A binder that lies across exposed β-strands has to cover their nonpolar side chains while accommodating the charged groups beside them, which give up water only at a cost. The DUF4873 domain-containing protein from Micromonosporaceae posed this problem, with leucines, arginines and acidic residues side by side and a tryptophan in a neighbouring loop. All structures and outcomes described here were predicted by a model, and none was measured.

The target sequence, possibly one domain of the protein, was: MRLETEHGTFEVQARMLGRVEPVDGRYHWDGRIEPDERIAALVRSGARQARLDGVAVRLTEVDPWGGVLVRGTRP

The starting design, a helical minibinder of 89 residues, was: SKKERIKKILENFFKDAKKLSKMEQMQGAENIARQIARIMRGSGITIKEVLDMAQPYFEKFGISEDMQLMFGIFLIRFYRRELRILANQ

The predicted pose of the binder on its target:
Amino acid sequence: MRLETEHGTFEVQARMLGRVEPVDGRYHWDGRIEPDERIAALVRSGARQARLDGVAVRLTEVDPWGGVLVRGTRP
Amino acid sequence: SKKERIKKILENFFKDAKKLSKMEQMQGAENIARQIARIMRGSGITIKEVLDMAQPYFEKFGISEDMQLMFGIFLIRFYRRELRILANQ
């Protein structure tokens, strides 16, 4: 998948799952970028906004394995 | 012990998860992740330990990769929320 950030564009391995949340009726994306030190370093330095295959996402945190959790609230 | 409580929550939910609709499975995974995160708070139990405890149940009960992914994401997020609550007290 293609991850576009303010510091560049990267080819990453990621899994995303979309669903409609009952509470707000909106489409939510949750996912994980597989461990990649380039991306983990960006998140540790404060990068949060990105696009993953054109979908706006937030890079929320680095998990214990060096993967990066992502979340989106819109297509 | 707290670990035995966590194992029981994992087993009780995942053994019958395939009987649930996809939406019910997602809601249930979120609910047990929240319960487990609360048990972990202040205990020294790590995210890795919980996911390692869950792995045999995922295998035994044939839990889908999507459900495994979402449980892990929910667990990490709820645990981080519990840590923030603790830090603000």

Binder helix 4 lay across the strands, helix 3 met the target's loop residue Trp65, and helix 2 touched target Arg19. Each mutant was made from the best design so far, called the template, and compared with it.

The mutant p.Leu69Glu came out behind in the prediction. The binder's leucine, in helix 4, had rested against target Arg15, and with glutamate the complex could not be modelled reliably. Although a carboxylate might have paired with the arginine, nonpolar contact was probably worth more here.

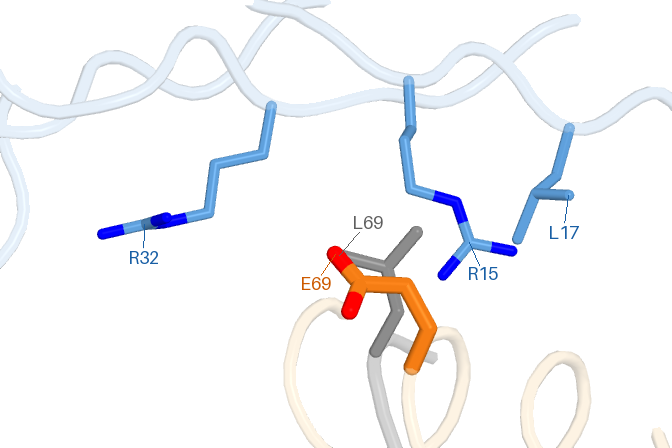
The p.Leu69Glu change, with the old side chain in gray, the new one in orange, and target Arg15, Leu17 and Arg32 in blue. The close-ups each come from a single predicted structure, whose polar contacts are dashed; the text goes by what most predictions agree on, which may be fewer bonds.

The double mutant p.Lys22Glu/p.Met70Phe also fell behind. Binder Lys22, in helix 2, had no steady partner, whereas Met70, in helix 4, had lain against target Leu17 and Asp30. No dependable binding geometry emerged. A rigid ring may have fitted poorly where a flexible chain had been, but the two changes could not be separated.

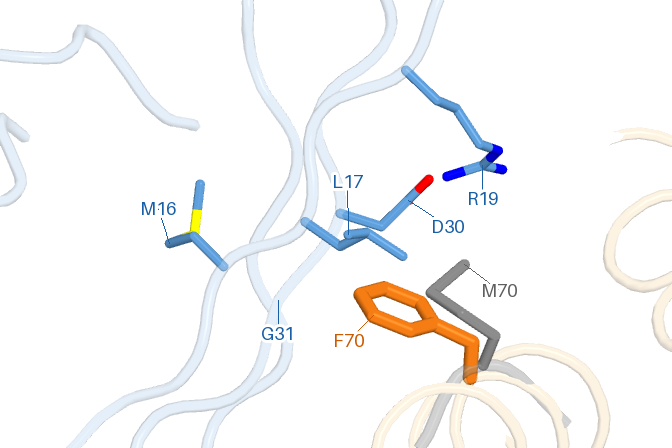
The p.Met70Phe change beside target Leu17, Arg19 and Asp30.

With p.Lys48Gln, the prediction was about level, and the change was not kept. The helix 3 glutamine retained lysine's contact with target Trp65 and added a hydrogen bond to it, while binder Arg80 gained a salt bridge to target Glu61. These polar bonds may have done little more than replace bonds to water.

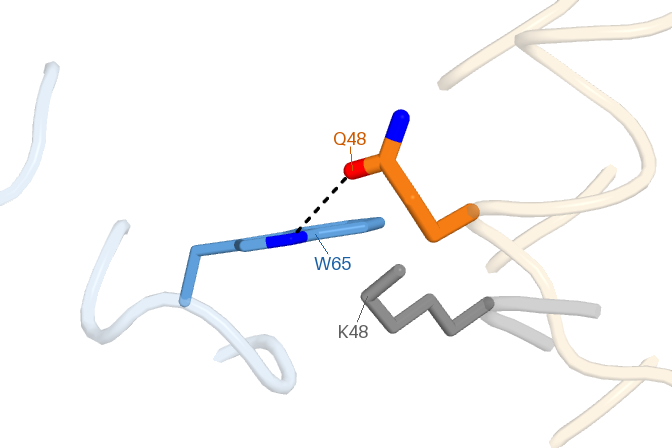
The p.Lys48Gln change next to target Trp65.

The mutant p.Glu30Ile came out far ahead and became the template. The helix 2 glutamate had made no lasting contact, but isoleucine settled against target Arg19. Binder Met23 also reached Arg19, binder Leu69 reached target Leu17, and binder Phe74 replaced Met70 against target Asp30. An arginine offers a hydrocarbon stem as well as a charge, and covering it plausibly helped seat both helices.

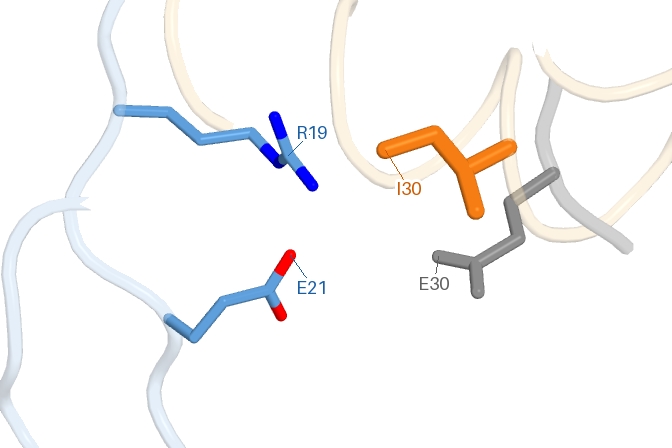
The p.Glu30Ile change with target Arg19 and Glu21.

Shortening a helix 4 side chain through p.Ile73Val put the design behind. Isoleucine had fitted against target Gly31 and Leu69, whereas valine only grazed these and Arg32. Binder Glu65 gained a backbone hydrogen bond with target Arg15, but contacts from binder Met23 and Leu69 were lost. Glycine leaves a hollow on a strand, which valine was probably too short to fill.

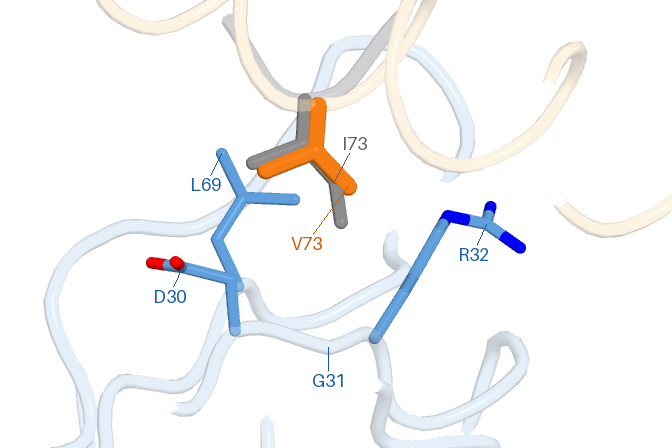
The p.Ile73Val change among target Gly31, Arg32 and Leu69.

The prediction placed p.Ile76Phe far behind. This helix 4 isoleucine had leaned on target Leu69, and the mutant had no trustworthy placement. Since both side chains are hydrophobic, the ring's size or shape was the likely difficulty.

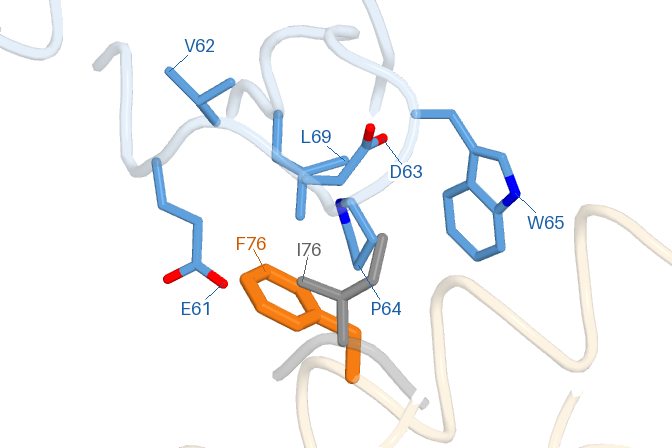
The p.Ile76Phe change near target Asp63, Pro64, Trp65 and Leu69.

The mutant p.Asp66Gln likewise came out far behind. In helix 4, aspartate had formed a salt bridge with target Arg15 and touched Leu17. Glutamine kept only the leucine contact, and binder Met23 left target Arg19. Loss of the charge pair offered the simplest explanation.

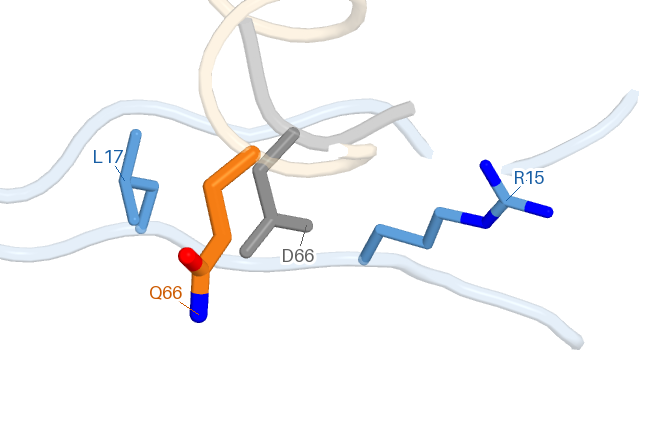
The p.Asp66Gln change with target Arg15 and Leu17.

Two helix 4 changes together, p.Asp66Trp/p.Phe74Gln, left the design far behind. They removed the aspartate that paired with target Arg15 and the ring that covered target Arg19 and Asp30. The resulting complex was too uncertain for new contacts to be read, and either change, or both, could have been responsible.

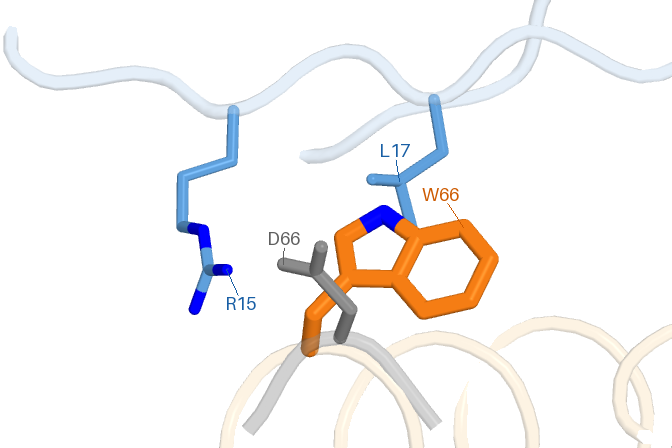
The p.Asp66Trp change, laid onto the template's pose, with target Arg15 and Leu17.

The mutant p.Ile73Arg trailed far behind as well. A long, charged chain replaced the isoleucine over target Gly31 and Leu69, and no convincing arrangement was found. Taken with the valine result, this suggested a close-fitting nonpolar site with little tolerance for a shorter or a larger, charged occupant.

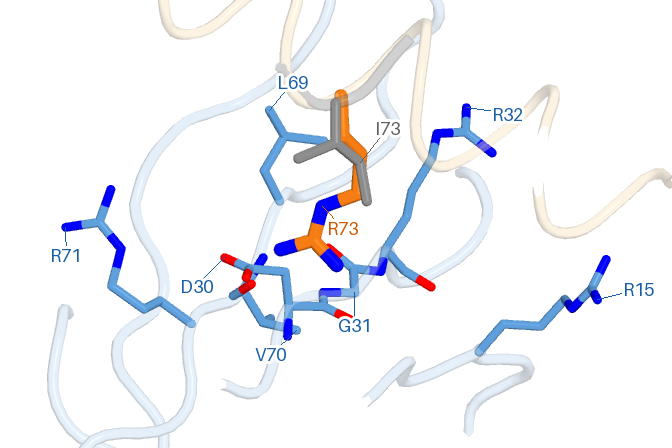
The p.Ile73Arg change, superimposed on the template's pose, with target Gly31, Arg32, Leu69 and Arg71.

The pair p.Met26Gln/p.Arg80Tyr came out ahead, and both changes were carried forward. Binder Met26, in helix 2, had no steady contact in this template, while glutamine hydrogen-bonded to the backbone of target Gly18. In helix 4, tyrosine exchanged arginine's salt bridge with target Glu61 for packing and kept the hydrogen bond to the target's Val62 backbone. Binder Met23 and Phe74 lost contact with target Arg19, and binder Glu65 lost its salt bridge to target Arg15. Neither change could be credited alone.

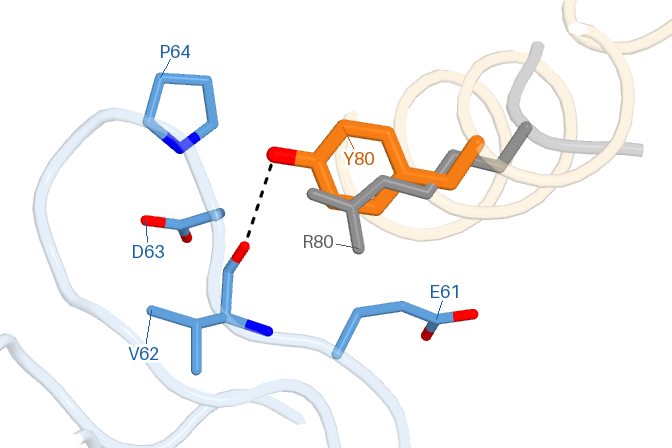
The p.Arg80Tyr change alongside target Glu61 and Val62.

With p.Leu51Met, the design moved ahead in the prediction, giving a new template. Both helix 3 side chains lay against target Trp65, but in the mutant binder Glu65 regained its bridge to target Arg15 and binder Phe74 returned to target Arg19. Flexible, polarizable methionine may have suited the indole ring while letting helix 4 settle.

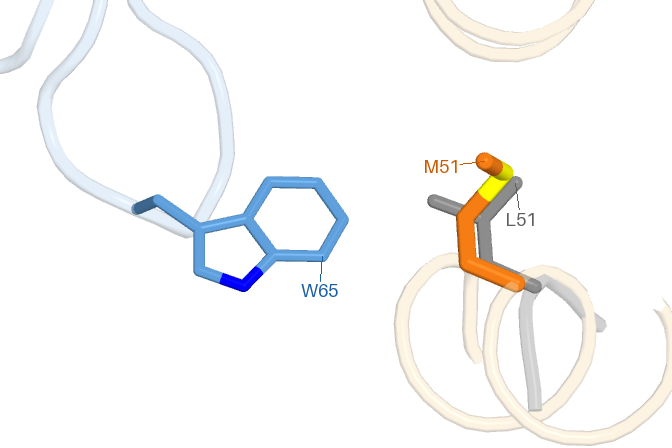
The p.Leu51Met change beside target Trp65.

Also in helix 3, p.Ile47Arg came out far behind. Isoleucine had touched both Pro64 and Trp65 of the target, and arginine retained only the proline. Binder Ile76 gained contact with that proline, but binder Arg77 stopped packing against target Asp30. The loop appeared to favor a compact nonpolar partner for its tryptophan.

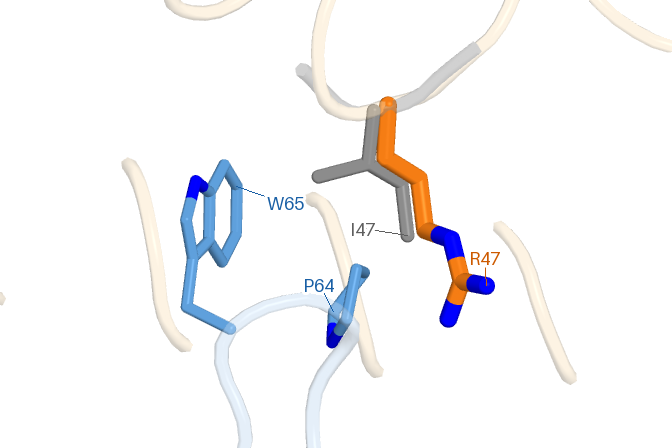
The p.Ile47Arg change with target Pro64 and Trp65.

The mutant p.Gln26Asp came out ahead and was adopted as the template. This binder position gave up its hydrogen bond to target Gly18 and lay against Arg19 instead. A negative charge near the arginine may have helped, although no salt bridge was seen.

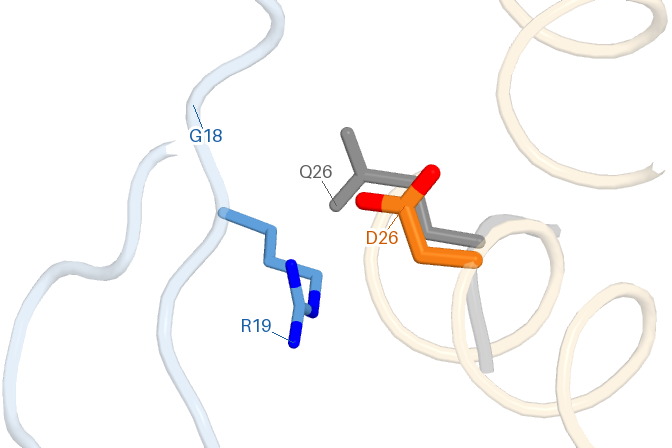
The p.Gln26Asp change near target Gly18 and Arg19.

The prediction put p.Ile30Lys roughly even with the template, so isoleucine stayed. In place of packing against target Arg19, lysine brought a like charge close to it and formed a salt bridge with target Glu21. Binder Arg77 also gained a bridge to target Glu61. The new attractions perhaps offset the repulsion and lost packing.

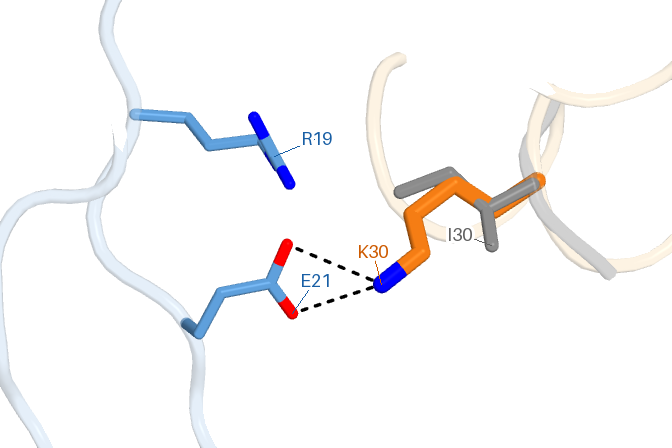
The p.Ile30Lys change beside target Arg19 and Glu21.

The change p.Met70Tyr set the design behind. Tyrosine touched target Leu17 and Arg19, just as methionine had, but binder Asp26 lost its contact with that arginine. The bulkier ring may have disturbed its surroundings, a reading consistent with the earlier double mutant that carried phenylalanine here.

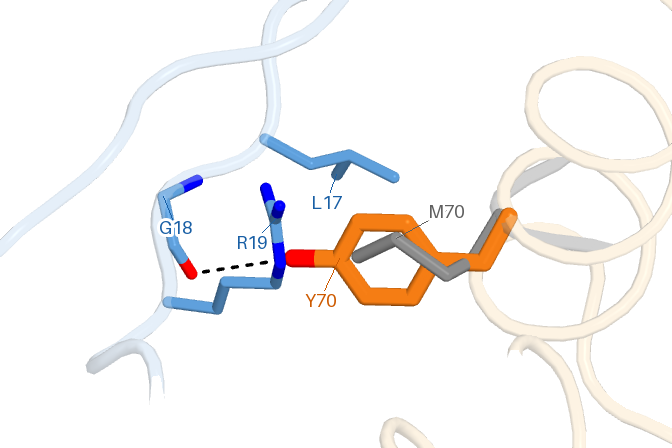
The p.Met70Tyr change with target Leu17, Gly18 and Arg19.

The mutant p.Tyr80Asn came out about level and was not retained. A hydrogen bond to target Glu61 replaced tyrosine's packing there and its bond to the Val62 backbone, while binder Ile76 reached target Pro64. An aromatic ring thus seemed dispensable at this position.

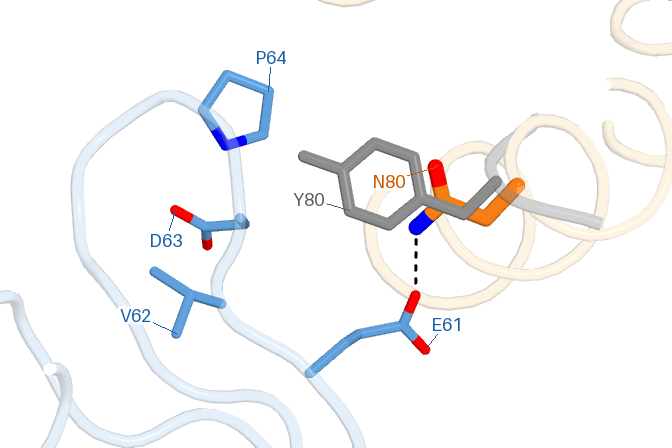
The p.Tyr80Asn change next to target Glu61, Val62 and Pro64.

With p.Asp66Tyr, the design fell behind in the prediction. Tyrosine kept the contact with target Leu17 and hydrogen-bonded to the Gly18 backbone, and binder Ile73 reached target Arg32. These gains apparently did not repay the lost salt bridge to target Arg15.

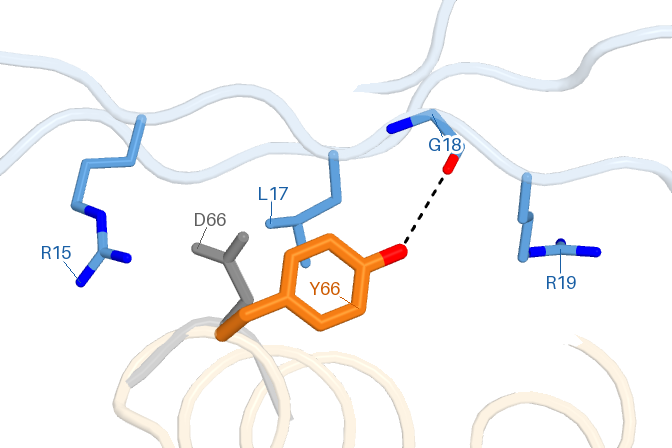
The p.Asp66Tyr change among target Arg15, Leu17 and Gly18.

On its own, p.Asp66Trp also came out behind. Tryptophan covered target Arg15 and Leu17 but could not supply aspartate's charge. Both aromatic single mutants suffered less than the glutamine mutant had, perhaps because added surface partly compensated, though they were made from a different template.

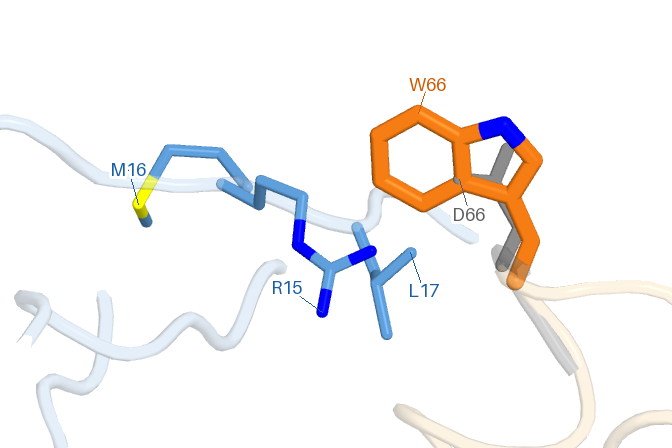
The p.Asp66Trp change with target Arg15, Met16 and Leu17.

The best design overall carried p.Met26Asp/p.Glu30Ile/p.Leu51Met/p.Arg80Tyr. It came out far ahead of the starting design, with a confidently predicted interface.

Its sequence was: SKKERIKKILENFFKDAKKLSKMEQDQGAINIARQIARIMRGSGITIKEVMDMAQPYFEKFGISEDMQLMFGIFLIRFYYRELRILANQ

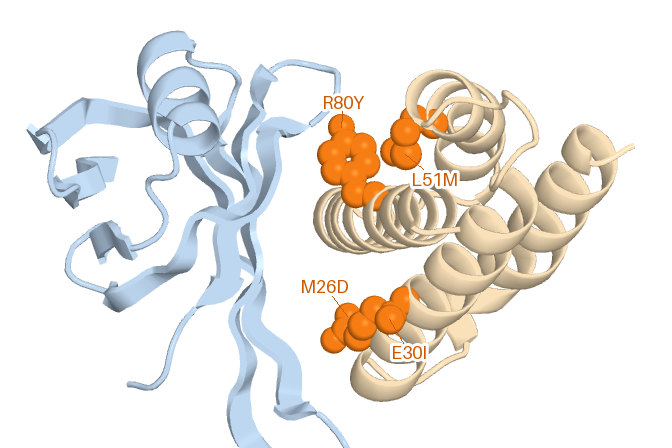
The whole final complex, with the target in pale blue, the binder in pale orange, and side chains that differ from the start as orange spheres.

The predictions favored a binder whose helix 4 laid aliphatic side chains across the strands: Leu69 and Met70 over target Leu17, Ile73 over target Gly31, and Ile76 against target Leu69. Complementary charges flanked this patch. Binder Asp66, paired with target Arg15, outperformed every replacement tried, while binder Glu65 and Arg77, which were never varied, bridged to target Arg15 and Asp30 respectively. In helix 3, nonpolar Ile47 and Met51 were preferred against target Trp65. In helix 2, the favored neighbours for target Arg19 were aspartate at position 26 and, at position 30, either isoleucine or a lysine that reached target Glu21. Binder positions 48 and 80 each accepted another polar residue. The predictions argued against putting charge at binder positions 47, 69 or 73, placing aromatic rings at 70 or 76, shortening Ile73, or removing the negative charge at 66.